# Side-chain swaps in a nanobody against an ABM domain-containing protein

The target was an ABM domain-containing protein from Actinomycetes, possibly a single domain of it.

Target sequence: MLIFVNLFRVHGNPDDFERTFADTSAFMTKKDGYRRHRLVRVNGDEPRYLNIAEWADEGALRAAVADPLFEPHARALREHASSESLLCEVVQEYQA

Starting nanobody, numbered sequentially: QVQLVETGGGLVQPGGSLRLSCTASGFTFPIWAMTWYRQAPGKQRELVAVIFMDDGSSNYTDSVRGRFTISRDNTKNMVYLQMNSLKPEDTAVYYCNVFLGSSWGQGTQVTVSS

Here is the predicted structure of the unmutated complex.
């Protein structure tokens, strides 16, 4: 299981970013190996967001972002925010 | 401050070759993937090739597959695009970036003219 985190700093209207992200989610949720994700807004005045996504493995994530149909989504996201990406593995996991 | 610097463009005849270079700096975390894009006049920026930095695996858009090779040198934090068998339709400004990167360099002009 892979955790993929994107840190977004929105430089335009946050509502437009959230709509654009929802369009991207509709694409990603159909890809093989997608498991789930959350878009969260960091508390504070600055419009910063984290996408926290779970994929079956990195191969599935790579295939999803390499799909040519992803490029319009990537372009739209870049128009609203800067980002960095973190590829993570689970080292500890707990459940109530 | 993130920075992308592209070099290696130029004027070349059809069938010729060029090698582009990209340096990326200013990122907080290790870079997962680097992508070359190109933009011809009046067109949208299009994806050309992607490389995943940890293992060097790569993918290409169909129009360049077999002619272009993306590679990296993690010791120099550099990515390259070797372009062979160049065609007039490859004429564009070439850019590199990270996944979902919104900061762009100036790009490097590639002109293929007979």
């Amino acid at each position: 299981m892979l955790i993929f985190v994107n840190l977004f700093r929105v430089h335009g209207n946050p509502d437009d970013f959230e709509r654009t992200f929802a369009d991207t989610s509709a694409f990603m949720t159909k890809k093989d190996g997608y498991r789930r994700h959350r878009l969260v807004r960091v508390n504070g005045d600055e419009p910063r967001y984290l996408n926290i996504a779970e994929w079956a493995d990195e191969g599935a994530l790579r295939a999803a972002v390499a799909d040519p149909l992803f490029e319009p989504h990537a372009r739209a996201l870049r128009e609203h925010a800067s980002s960095e990406s973190l590829l993570c593995e689970v080292v500890q996991e707990y459940q109530a | 401050q993130v920075q992308l610097v592209e070099t290696g463009g130029g004027l070349v005849q059809p069938g010729g070759s060029l090698r582009l270079s990209c340096t990326a700096s200013g990122f907080t975390f290790p870079i997962w993937a680097m992508t070359w894009y190109r933009q011809a006049p009046g067109k949208q920026r299009e994806l050309v090739a992607v490389i995943f930095m940890d293992d060097g695996s790569s993918n290409y858009t169909d129009s360049v597959r077999g002619r272009f090779t993306i590679s990296r040198d993690n010791t120099k934090n550099m990515v390259y695009l070797q372009m062979n068998s160049l065609k007039p339709e490859d004429t564009a400004v070439y850019y590199c970036n990270v996944f979902l990167g919104s900061s762009w360099g100036q790009g490097t002009q590639v002109t293929v003219s007979s």

All structures and binding effects below were computed and would need confirmation by experiment.

## Round 1: Phe52Asp

The predicted verdict on Phe52Asp was greatly reduced binding relative to the starting design, which served as the baseline. Phe52, in the binder's CDR2, had rested against Arg62 on a target helix. Aspartate could in principle pair with arginine, but the variant could not be placed reliably, suggesting that charge was no substitute for the ring.

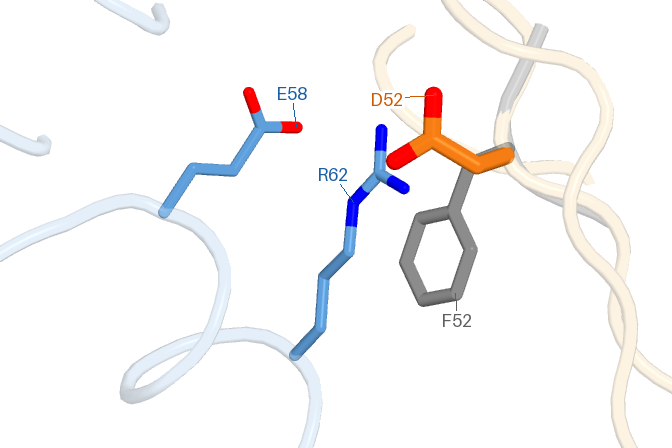
Phe52Asp overlaid on the baseline pose near target Glu58 and Arg62, with the old side chain gray, the new one orange and target residues blue. These views use one predicted model apiece and draw its polar contacts as dashes; the discussion ignores those that don't recur across predictions.

## Round 2: Phe52Leu

Under Phe52Leu, the modelled interaction was strongly disfavoured. Leucine touched target Glu58 and Arg62, but binder Asp55 lost its salt bridge to that arginine. Binder Trp32 traded a hydrogen bond to target Glu58 for one to Ser85, and binder Tyr37 lost its bond to target Arg78. Hydrophobicity alone apparently could not preserve the arrangement.

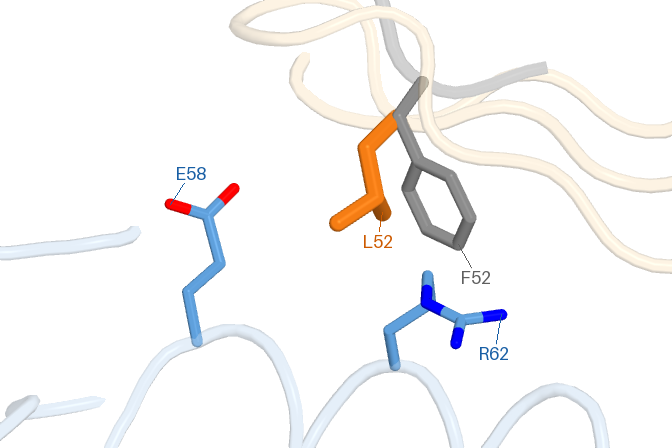
Phe52Leu beside target Glu58 and Arg62.

## Round 3: Leu100Phe

With Leu100Phe introduced, binding was predicted to weaken sharply. Leu100 in CDR3 had nestled between the target's strand residue Phe8 and helical Phe70, Ala74 and Leu77. Phenylalanine kept the helical contacts but lost Phe8, perhaps because a flat ring fitted this hydrophobic pocket poorly.

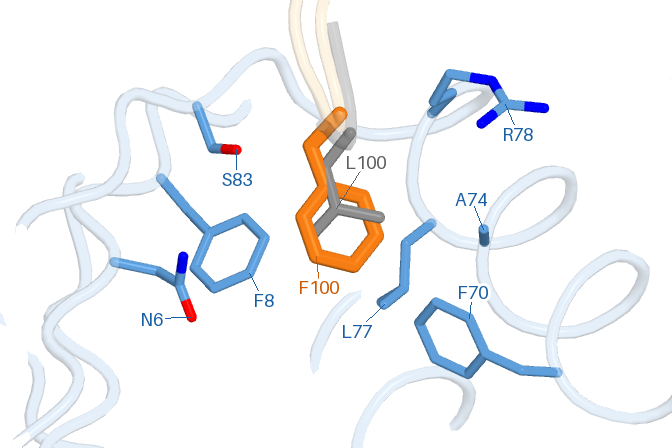
Leu100Phe among target Phe8, Phe70, Ala74 and Leu77.

## Round 4: Phe29Tyr

For Phe29Tyr, the computed binding call was essentially unchanged, and the baseline stood. Both rings at this CDR1 position lay against target strand residues Glu84 and Leu86. A backbone hydrogen bond to Glu84 disappeared, while binder Leu100 gained contact with target Ser83.

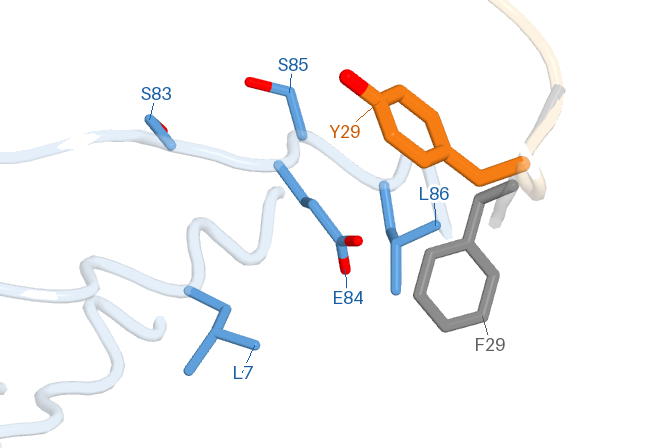
Phe29Tyr beside target Glu84 and Leu86.

## Round 5: Thr28Asp

The Thr28Asp variant was predicted to bind much like the baseline and was not kept. Thr28 in CDR1 had hydrogen-bonded to target Glu84 through both backbone and side chain. Aspartate retained only the backbone bond and brought two negative charges together, a repulsion that solvent may have softened.

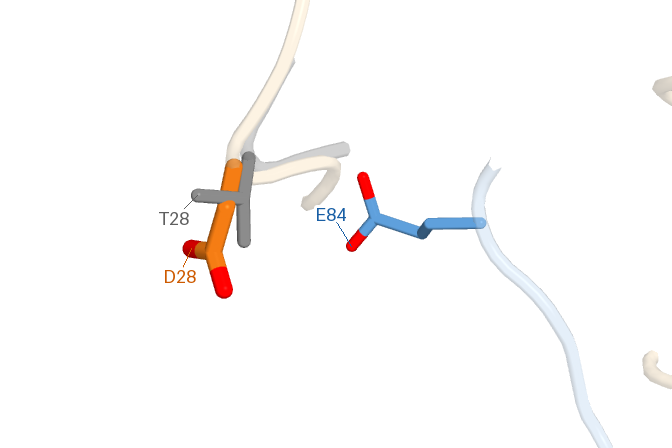
Thr28Asp beside target Glu84.

## Round 6: Leu100Trp

Against the baseline, Leu100Trp was computed to bind far more weakly. Of leucine's target partners, tryptophan kept only Phe70, and neighbouring binder Phe99 lost contact with target Phe4. The indole was probably too bulky to seat in the pocket.

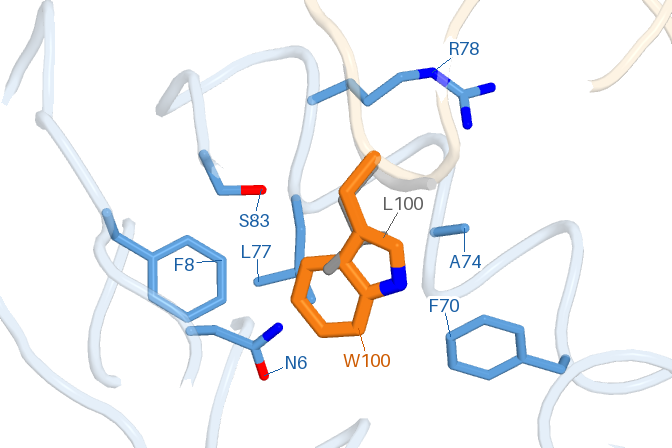
Leu100Trp among target Phe8, Phe70, Ala74 and Leu77.

## Round 7: Asp55Trp

The verdict on Asp55Trp was a large drop in predicted binding. Asp55 in CDR2 had formed a salt bridge with target Arg62, which a bulky, neutral tryptophan could not reproduce. That loss was a plausible cause, although no dependable model of the complex emerged.

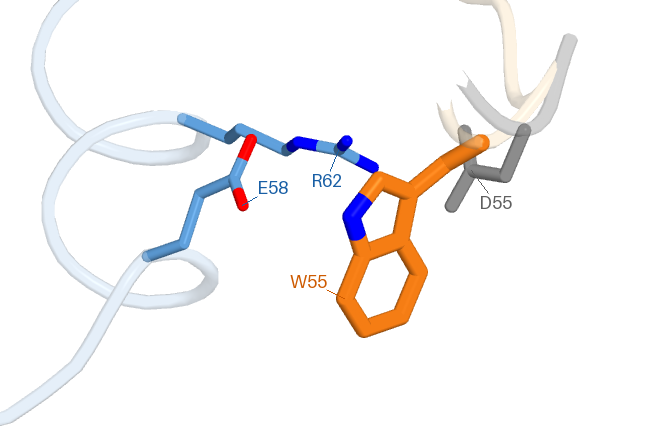
Asp55Trp overlaid on the baseline pose near target Glu58 and Arg62.

## Round 8: Phe52Gln

Under Phe52Gln, interaction with the target was predicted to be heavily disfavoured. The binding geometry became uncertain, so new contacts could not be assigned. A flexible, polar amide presumably lacked the broad face that phenylalanine had offered target Arg62.

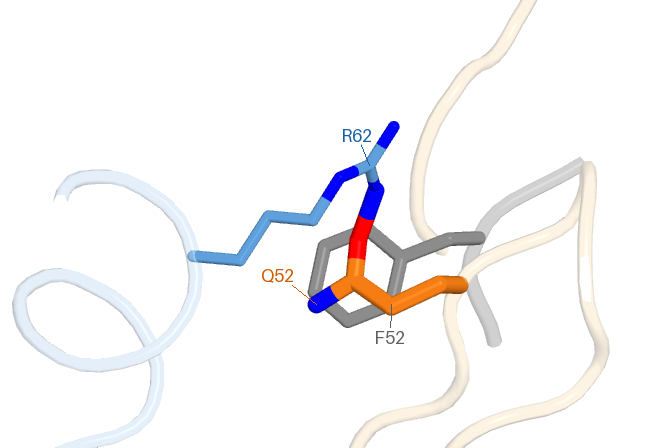
Phe52Gln with target Arg62.

## Round 9: Phe52His

When Phe52His was introduced, modelled binding weakened greatly. Histidine both touched and hydrogen-bonded to target Arg62, and new contacts appeared elsewhere. However, binder Trp32 and Ser57 lost their hydrogen bonds to target Glu58 and Arg62, respectively. Even an aromatic replacement seemed inadequate when smaller and more polar.

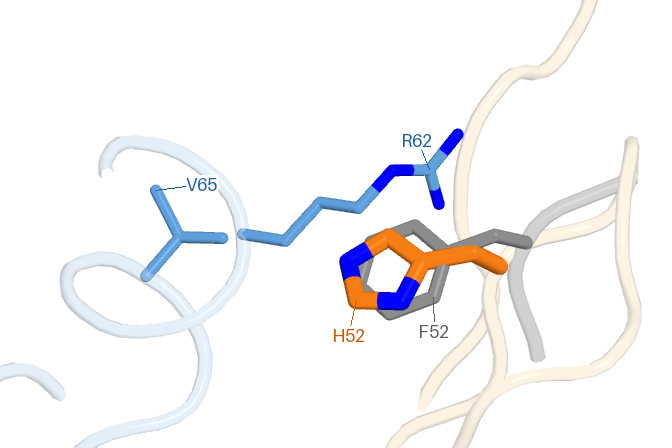
Phe52His beside target Arg62 and Val65.

## Round 10: Phe29Val

The predicted call for Phe29Val was roughly unchanged binding, leaving the baseline in place. Valine kept contact with target Leu86 but gave up both the packing and the backbone hydrogen bond with Glu84. An aromatic ring therefore appeared dispensable here.

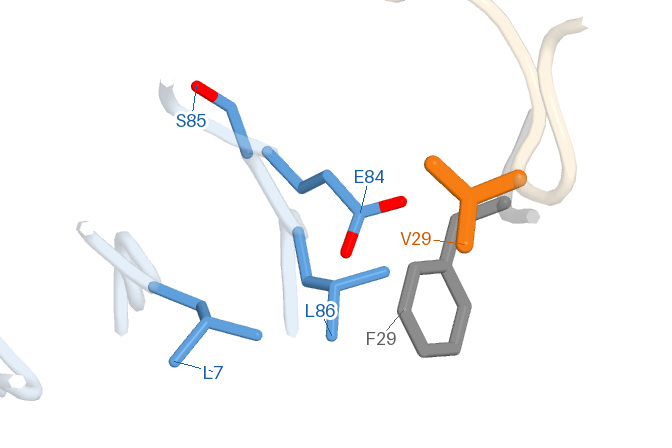
Phe29Val beside target Glu84 and Leu86.

## Round 11: Asp55Glu

The Asp55Glu variant was a weaker predicted binder than the baseline. Glutamate preserved the salt bridge with target Arg62, and binder Phe52 gained contact with target Val65. The contacts did not explain the decline, though a longer, more flexible side chain may cost more to hold in place.

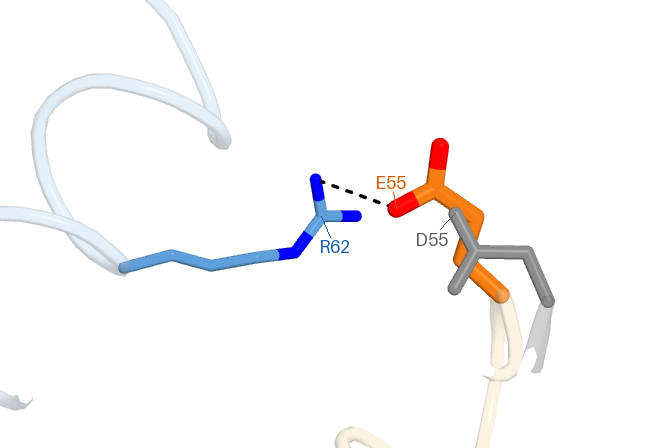
Asp55Glu beside target Arg62.

## Round 12: Leu100Lys

Compared with the baseline, Leu100Lys was far weaker in computed binding. No trustworthy bound arrangement was found. Leucine's partners had all been nonpolar, and burying a charged amine among them would likely be costly.

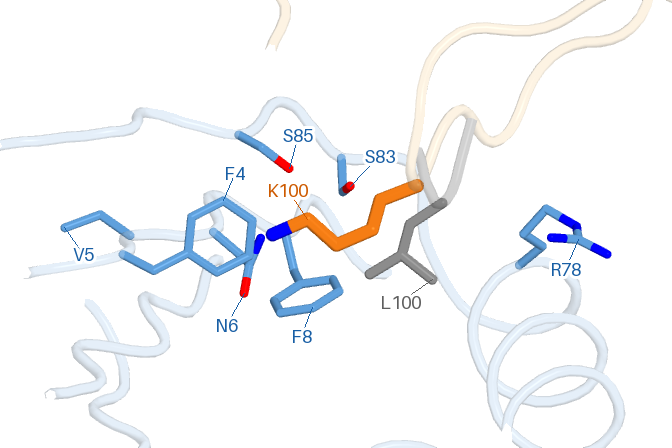
Leu100Lys overlaid on the baseline pose near target Phe4, Asn6, Phe8 and Ser83.

## Round 13: Leu100Ala

The computed verdict on Leu100Ala was severely reduced binding. This variant also could not be positioned with confidence. A lone methyl group was probably too short to span the space between target Phe8, Phe70, Ala74 and Leu77.

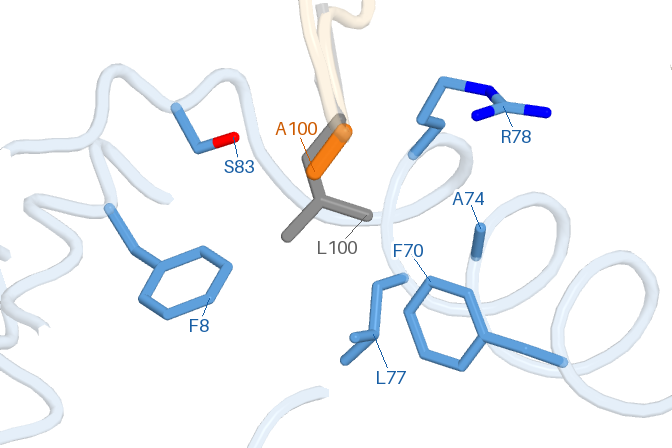
Leu100Ala with target Phe8, Phe70, Ala74 and Leu77.

## Round 14: Gly101Asn

Under Gly101Asn, the modelled interaction was favoured, and this variant became the baseline. Gly101 in CDR3 had only grazed target Arg78, whereas asparagine hydrogen-bonded to Ser82 on a target strand. Binder Leu100 gained a backbone-to-backbone hydrogen bond with target Ser83, and framework Tyr37 gained packing and a hydrogen bond with target Glu71. The amide may have helped fasten the loop along the strand.

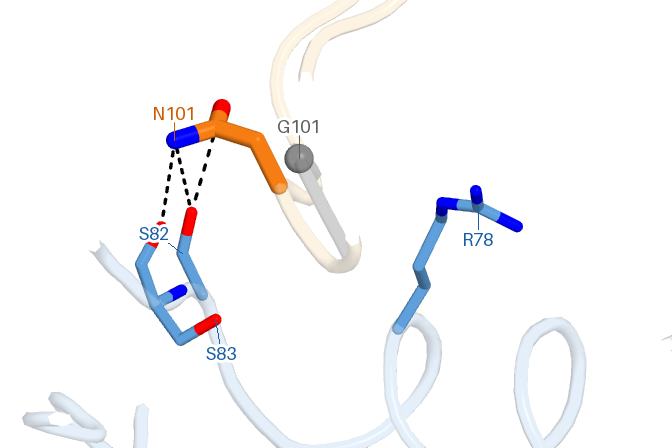
Gly101Asn beside target Arg78, Ser82 and Ser83.

## Round 15: Asp54Lys

Once Asp54Lys was added, binding was predicted to improve, and the swap joined Gly101Asn in the baseline. In the starting design, Asp54 in CDR2 had paired with target Arg62 while sitting near the like-charged Glu58; after Gly101Asn, it merely brushed Arg62. Lysine formed a salt bridge with target Glu58, apparently putting an underused position to work.

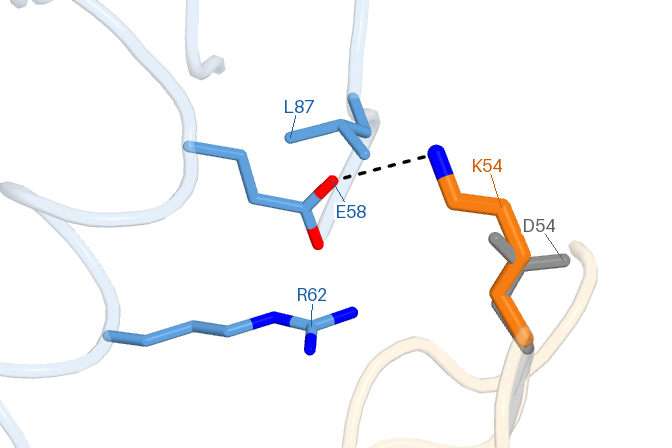
Asp54Lys near target Glu58, Arg62 and Leu87.

## Round 16: Leu100Thr

For Leu100Thr, the computed call was much weaker binding than the updated baseline. Threonine hydrogen-bonded to target Ser83 but lost leucine's hydrophobic contacts, and binder Asn101 lost its bonds to target Ser82 and Ser83. New polar contacts, here and elsewhere, seemingly could not compensate for a vacated pocket.

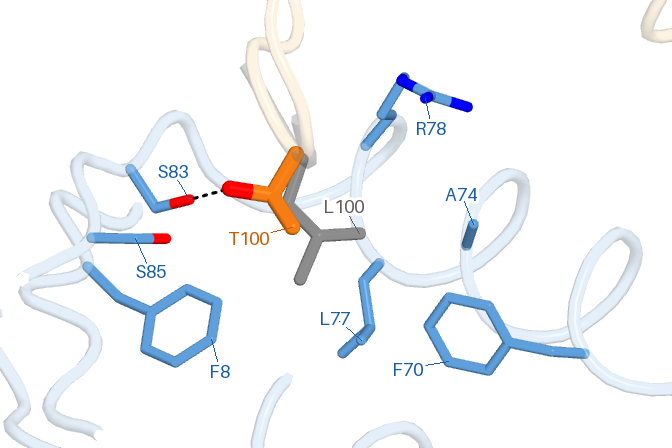
Leu100Thr among target Phe8, Phe70, Leu77 and Ser83.

## Round 17: Phe27Ala

The Phe27Ala variant differed little from the baseline in predicted binding and was not carried forward. Phe27 in CDR1 had leaned on target Glu84, which alanine scarcely reached. Binder Thr28 regained a hydrogen bond to that glutamate, possibly offsetting a contact of modest value.

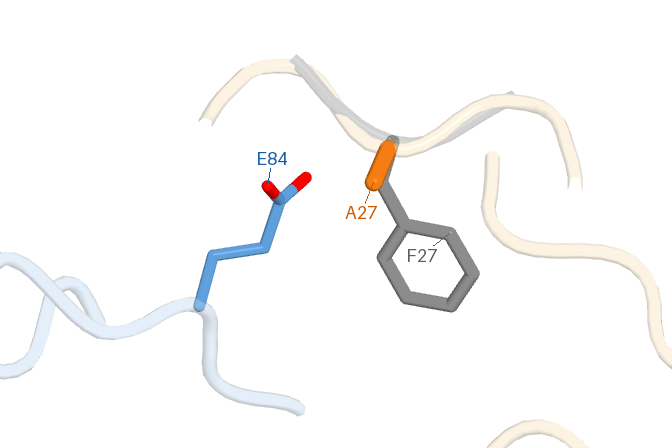
Phe27Ala beside target Glu84.

## Round 18: Asn101Gly

Set against the baseline, the Asn101Gly reversion was predicted to bind more weakly, so asparagine stayed. Glycine lost the hydrogen bonds to target Ser82 and Ser83. The backbone bond from binder Leu100 to target Ser83 also vanished, as did the contacts between binder Tyr37 and target Glu71. This mirrored round 14 and suggested that asparagine still contributed alongside binder Lys54.

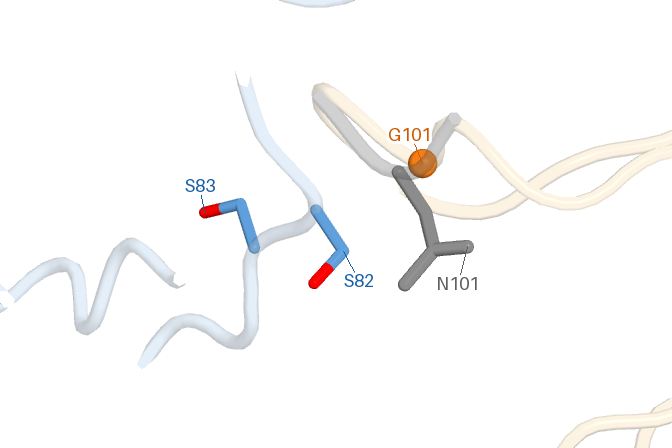
Asn101Gly beside target Ser82 and Ser83.

## The design carrying Asp54Lys and Gly101Asn

The best design overall combined Asp54Lys and Gly101Asn. It was predicted to bind far better than the starting nanobody, and its interface was modelled with confidence.

Final sequence: QVQLVETGGGLVQPGGSLRLSCTASGFTFPIWAMTWYRQAPGKQRELVAVIFMKDGSSNYTDSVRGRFTISRDNTKNMVYLQMNSLKPEDTAVYYCNVFLNSSWGQGTQVTVSS

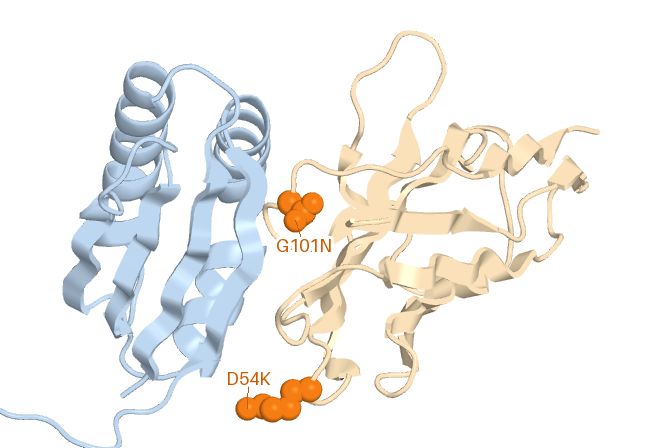
The whole final complex, with the target pale blue, the binder pale orange, and binder Lys54 and Asn101 as orange spheres.

## What the predictions favoured

In CDR3, the predictions favoured leucine at binder position 100, filling the pocket formed by target Phe8, Phe70, Ala74 and Leu77. Next to it, they favoured asparagine at binder position 101, hydrogen-bonded to the target strand at Ser82 and Ser83.

In CDR2, they favoured Phe52 against target Arg62 and Val65, together with complementary charges: binder Lys54 for target Glu58, and the short acid of binder Asp55 for target Arg62. Binder Trp32 and Phe99 covered a hydrophobic patch around target Phe4 and Val65, while binder Tyr37, Ser102 and Trp104 met target Arg78, although these positions were never swapped. CDR1 positions 27 to 29 tolerated the swaps tried without benefiting from them.

The swaps to avoid, by these predictions, were aromatic, small, polar or charged replacements for binder Leu100, smaller or more polar replacements for Phe52, longer or bulkier side chains at Asp55, and a return to glycine at position 101.